Engineer: The target is a bacterial YdcH family protein: MFPEYRDLISDLRESHPRFQSLFEKHNQLDLEIVQLEGPNGTGYSDKVVRLKKEKLHIKDEMQRILQAESLK

The starting minibinder is: SASEAAQIALAKRLLPGYSDATIERTVRDSRRALREGTVTAADKRAARSMLGLLMLYADLVEFSPEEQRILSELIEMFKRVVSN

Analyst: All structures and binding effects here are model predictions, not experimental findings.

Engineer: The first candidate has binder edits L51V and Y57H. L51 grazes target L31, and Y57 rests against target R6 and I9. Is it predicted to bind worse than the start?

Analyst: Yes, worse, so the start remains the baseline. The candidate cannot be placed reliably on the target, so contacts offer no explanation.

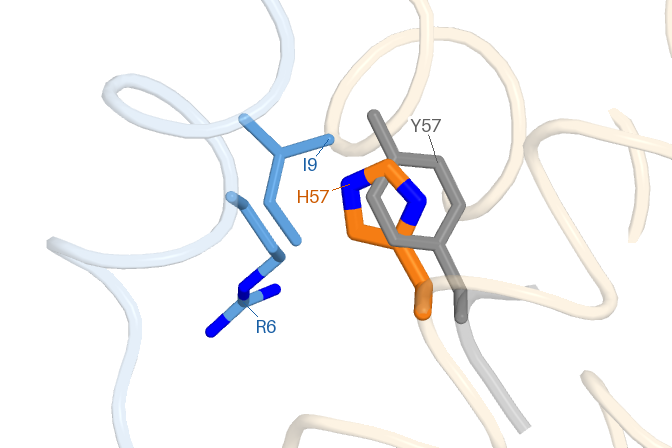
Y57H beside target R6 and I9, with the old side chain gray, the new one orange and target residues blue. These views use one predicted model apiece and draw its polar contacts as dashes; some don't hold up in repeat predictions, and the text doesn't count them.

Engineer: Should R13W with Y57W be considered a downgrade? Binder R13 makes a backbone hydrogen bond with target R6, which Y57 also touches.

Analyst: Yes, a predicted downgrade, again without a dependable placement. The tryptophans may be too bulky, but neither is tested alone.

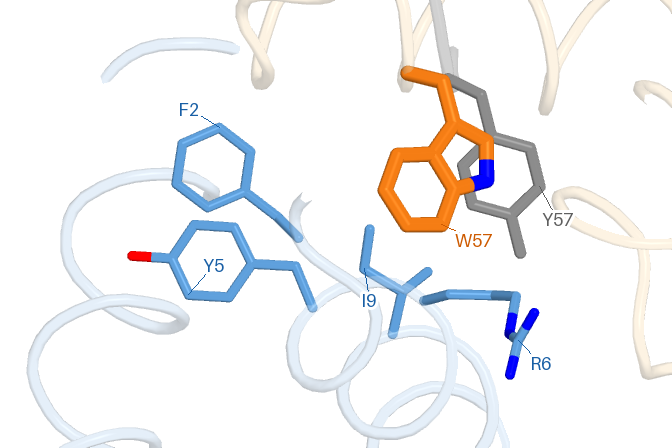
Y57W beside target F2, Y5, R6 and I9.

Engineer: Binder L56 sits against target F23, H26 and M62, and K79 against target V34. Is L56T with K79R a gain or a loss?

Analyst: A predicted gain, and the new baseline. T56 still meets target F23 and H26 and adds a hydrogen bond to H26, while R79 keeps target V34. Binder Y57 and L60 now reach target F23. A smaller, polar residue at 56 may seat the helix better, though the edits come together.

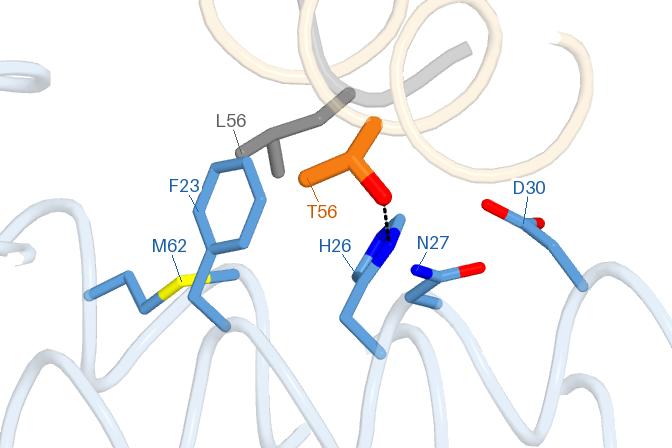
L56T among target F23, H26, N27 and M62.

Engineer: Binder R79 leans on target V34. Is R79S worse than the baseline?

Analyst: Yes, it is predicted worse, so R79 stays. Serine hardly reaches V34, suggesting that length matters here.

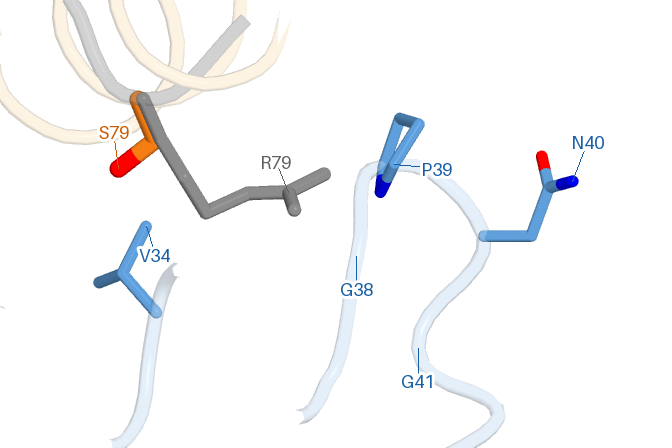
R79S near target V34, G38 and P39.

Engineer: Binder A5 has no lasting target contact, while L60 nestles against target I9, F23 and M62. Is A5S with L60F a downgrade?

Analyst: Yes, a computed downgrade, and both are dropped. F60 touches target I9, K59, M62 and L66 but loses F23. The ring may fit this hydrophobic patch less well, although A5S cannot be excluded.

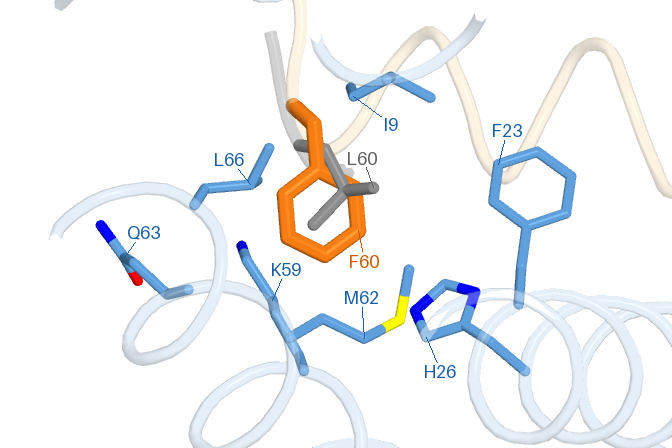
L60F among target I9, F23, K59, M62 and L66.

Engineer: Binder S83, on the fourth helix, just brushes target V34 and G38. Is S83L a gain or a loss?

Analyst: A modelled gain, carried forward. Leucine lies against target V34, Q35 and G38, probably covering surface that serine leaves open. Hydrogen bonds also appear elsewhere, including binder T56 to target N27 and binder Y57 to target S10.

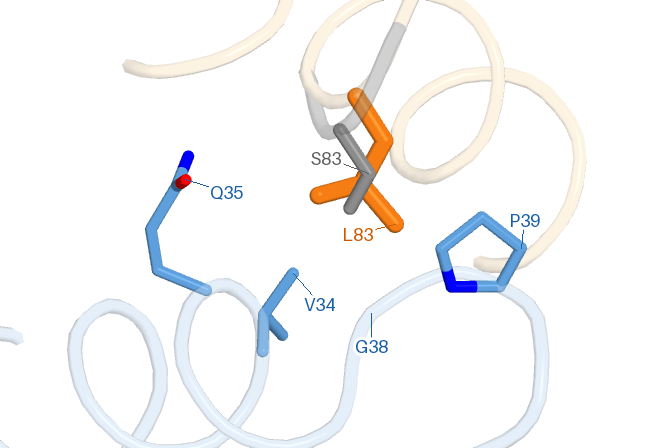
S83L beside target V34, Q35, G38 and P39.

Engineer: Binder T56 hydrogen-bonds to target H26 and N27. D59 bonds to that histidine too and forms a salt bridge with target K59. Is T56S with D59Y worse than the baseline?

Analyst: Yes, far worse in the prediction, with no reliable placement, so neither is kept. Losing threonine's methyl group and aspartate's charge could undermine this polar cluster.

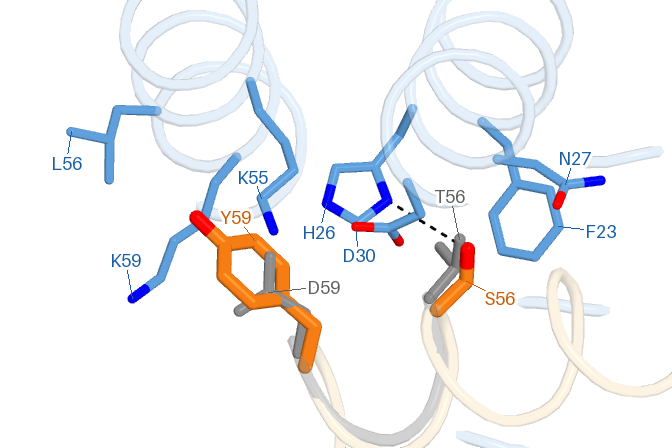
T56S and D59Y near target F23, H26, N27 and K59.

Engineer: Binder R13 sits near the similarly charged target R6, and E67 skims target M1. Should R13V with E67W count as a downgrade?

Analyst: Yes, a predicted downgrade, so the baseline holds. V13 meets target F2 and makes a backbone hydrogen bond with target R6, while W67 only grazes F2. Binder L14 loses target R6, which may offset any relief from repulsion.

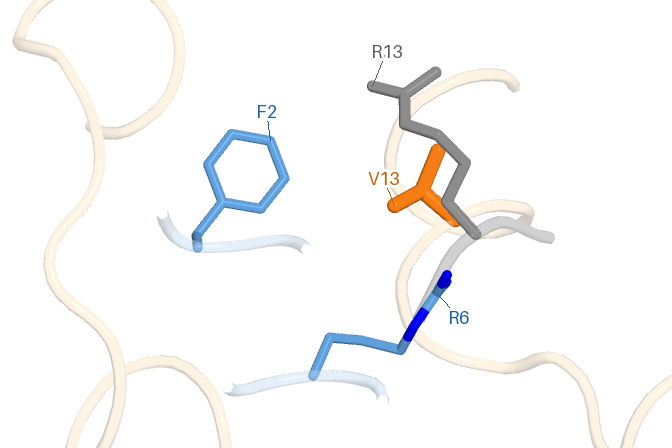
R13V beside target F2 and R6.

Engineer: Is D59Y with E67F a gain or a loss? It replaces the binder aspartate holding target H26 and K59, and the glutamate near target M1.

Analyst: A large predicted loss, and neither is kept. Y59 touches target H26, K55 and K59 and bonds to the target backbone, but the salt bridge disappears and the binder shifts. F67 finds no stable partner. Both D59Y candidates fare badly, which points to the aspartate without isolating it.

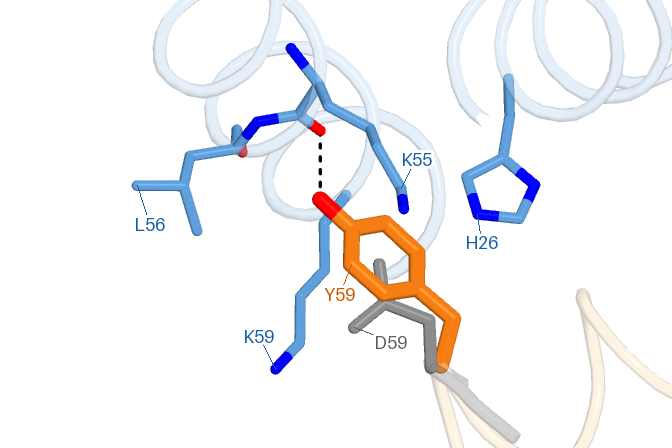
D59Y among target H26, K55, L56 and K59.

Engineer: Binder G52, on the third helix, makes faint contact with target N27, D30 and L31. Is G52I worse?

Analyst: Yes, it is computed to be worse, so glycine stays. Isoleucine presses on all three, but binder L51 loses target L31, and binder Y57 loses target S10 and F23. The added bulk may disturb how the helix sits.

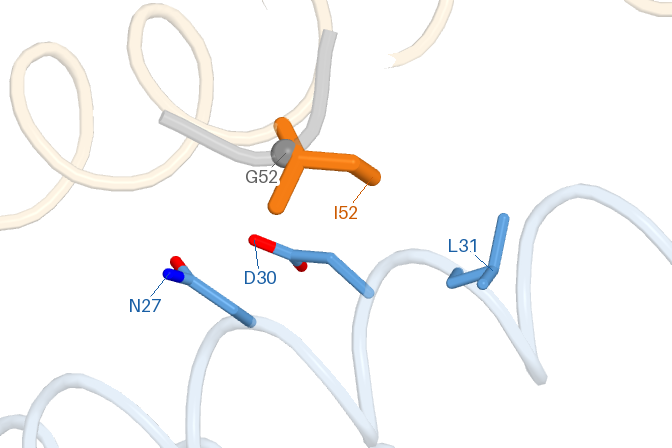
G52I facing target N27, D30 and L31.

Engineer: Binder L60 occupies the patch formed by target I9, F23 and M62. Is L60Q a downgrade?

Analyst: Yes, a large predicted downgrade, so leucine stays. No trustworthy placement emerges. A polar amide is probably costly to bury among those hydrophobic side chains.

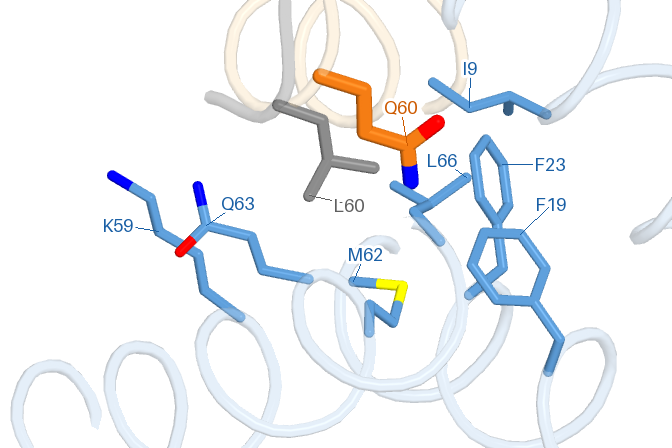
L60Q, laid onto the baseline's pose, among target I9, F23 and M62.

Engineer: Binder R13 still faces target R6, and L53 touches target F23. Is R13E with L53Y a gain or a loss?

Analyst: A predicted gain, and both join the baseline. E13 forms a salt bridge with target R6, turning repulsion into attraction. Y53 contacts target R13, F23 and E24, hydrogen-bonding to E24. Either edit could be responsible.

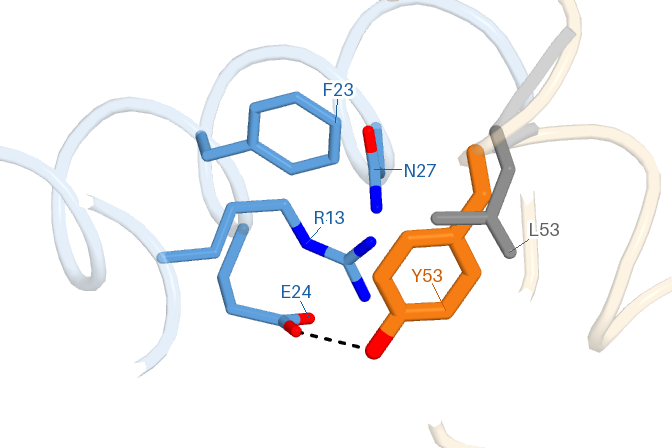
L53Y beside target R13, F23, E24 and N27.

Engineer: Binder R79 now hydrogen-bonds to the backbone of target G38 and P39. Is returning to lysine, R79K, worse?

Analyst: No, it is predicted to be about equivalent, and R79 stays. Lysine rests on target V34 instead, so either long, basic residue seems to serve. That hints that L56T drove the earlier paired gain.

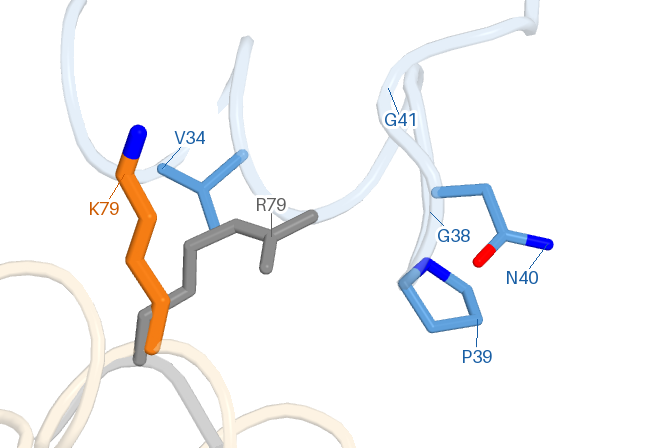
R79K near target V34, G38 and P39.

Engineer: Binder T56 fits against target F23 and H26 and bonds to H26 and N27. Should T56K be considered a downgrade?

Analyst: Yes, a large modelled downgrade, so threonine stays. The placement is uncertain, but a long, charged side chain probably cannot fit this close-packed site.

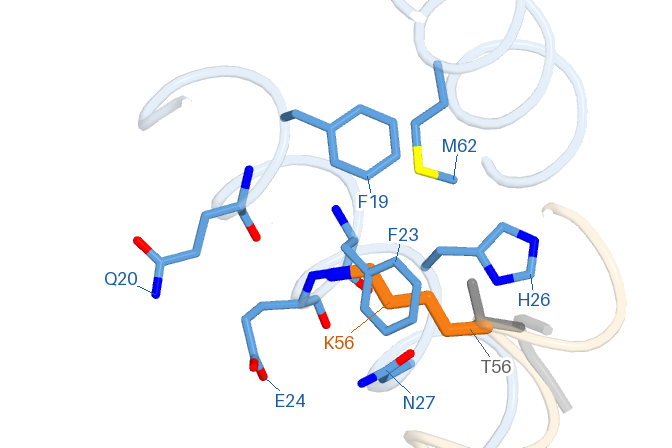
T56K, laid onto the baseline's pose, near target F23, H26 and N27.

Engineer: Binder V82 brushes target Q35, and L83 covers target V34, Q35 and G38. Is V82I with L83T a gain or a loss?

Analyst: Seemingly neither, a predicted wash that leaves the baseline unchanged. I82 remains peripheral, while T83 meets target V34, G38 and P39. Threonine may cover enough of this surface, at least alongside I82.

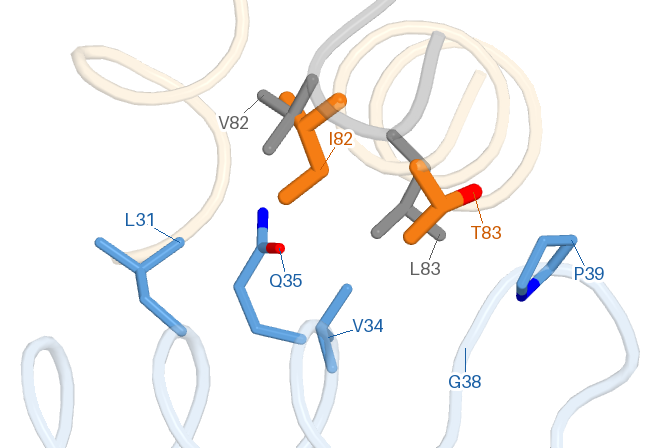
V82I and L83T near target V34, Q35, G38 and P39.

Engineer: Binder Y53 hydrogen-bonds to target E24. Y57 lies against target I9 and F23 and bonds to target S10 and R13. Is Y53W with Y57Q worse?

Analyst: Yes, it is predicted far worse, and both are dropped. W53 keeps target R13 and F23 but loses E24, and Q57 scarcely reaches target I9. Losing the ring and hydroxyl of Y57 is a plausible cause, though not an isolated one.

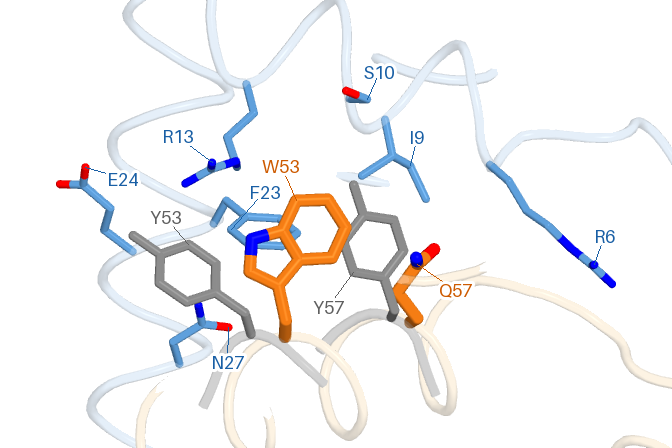
Y53W and Y57Q among target I9, S10, R13, F23 and E24.

Engineer: Binder Y53 spans target R13, F23 and E24. Is Y53P a downgrade?

Analyst: No, a predicted upgrade, and the new baseline. Proline tucks against target F23 and N27, but the bond to E24 goes, as does that from binder Y57 to target R13. The contacts do not explain the gain, and proline often disrupts helices.

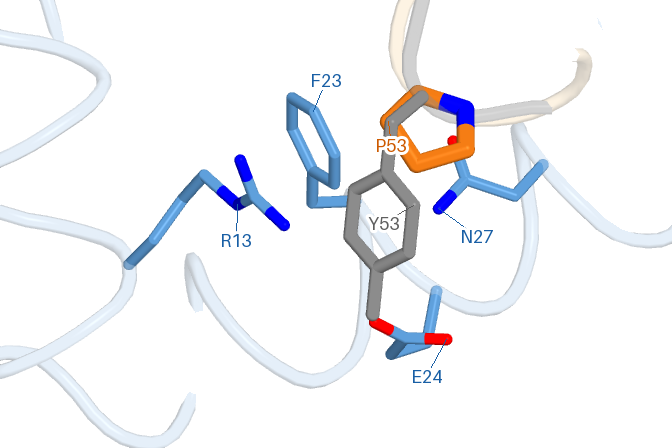
Y53P beside target R13, F23, E24 and N27.

Engineer: Binder V61, in a loop, lightly touches target R6 and I9. Is V61F a gain or a loss?

Analyst: A large computed loss, so valine stays. F61 reaches target F2, Y5, R6 and I9, but binder Y57, L60 and F63 lose target S10, I9 and R6, respectively. The ring seems to make its contacts at its neighbors' expense.

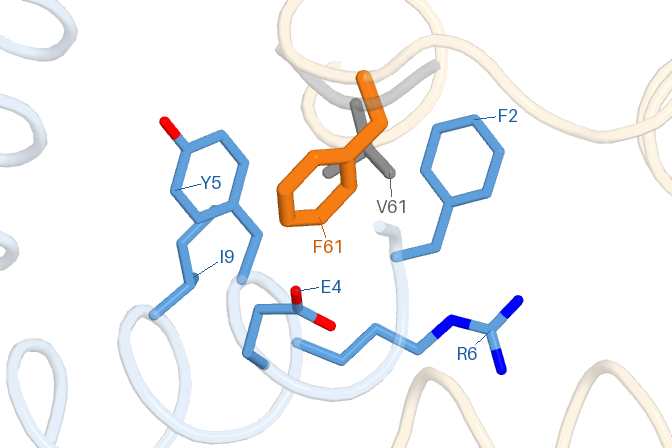
V61F among target F2, Y5, R6 and I9.

Engineer: Which design is best overall?

Analyst: The one carrying R13E, L53P, L56T, K79R and S83L, predicted to bind far better than the start, with a confidently modelled interface: SASEAAQIALAKELLPGYSDATIERTVRDSRRALREGTVTAADKRAARSMLGPLMTYADLVEFSPEEQRILSELIEMFRRVVLN

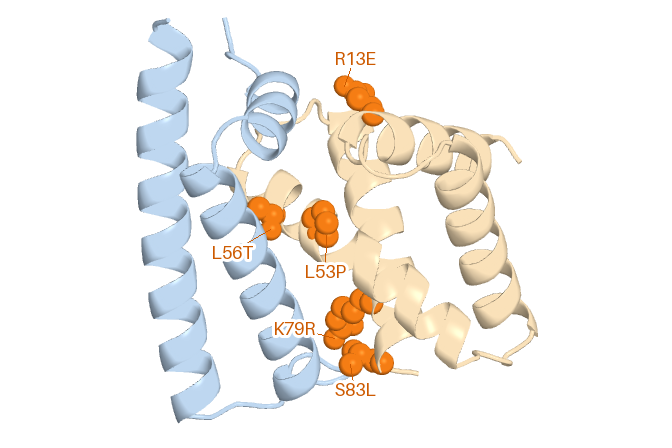
The final complex, with the target pale blue, the binder pale orange and side chains that differ from the start as orange spheres.

Engineer: What does this target want from a binder?

Analyst: The predictions favor an interface built on the binder's third helix. Small, polar T56 bonds to target H26 and N27, and acidic D59 pairs with target H26 and K59. Tyrosine at 57 covers target I9 and F23 while bonding to S10, and leucine at 60 meets target I9 and M62. Proline is favored over tyrosine at 53.

At the edges, they favor a long, basic residue at 79 and leucine at 83 near target V34 through P39, with threonine at 83 apparently tolerated. Glutamate at 13 complements target R6, though it is never tested alone.

They disfavor bulk at binder positions 52 and 61, lysine at 56, glutamine at 60 and serine at 79, and every candidate replacing Y57 or D59 fares worse. Extra contacts tend not to pay when they displace those of the central helix.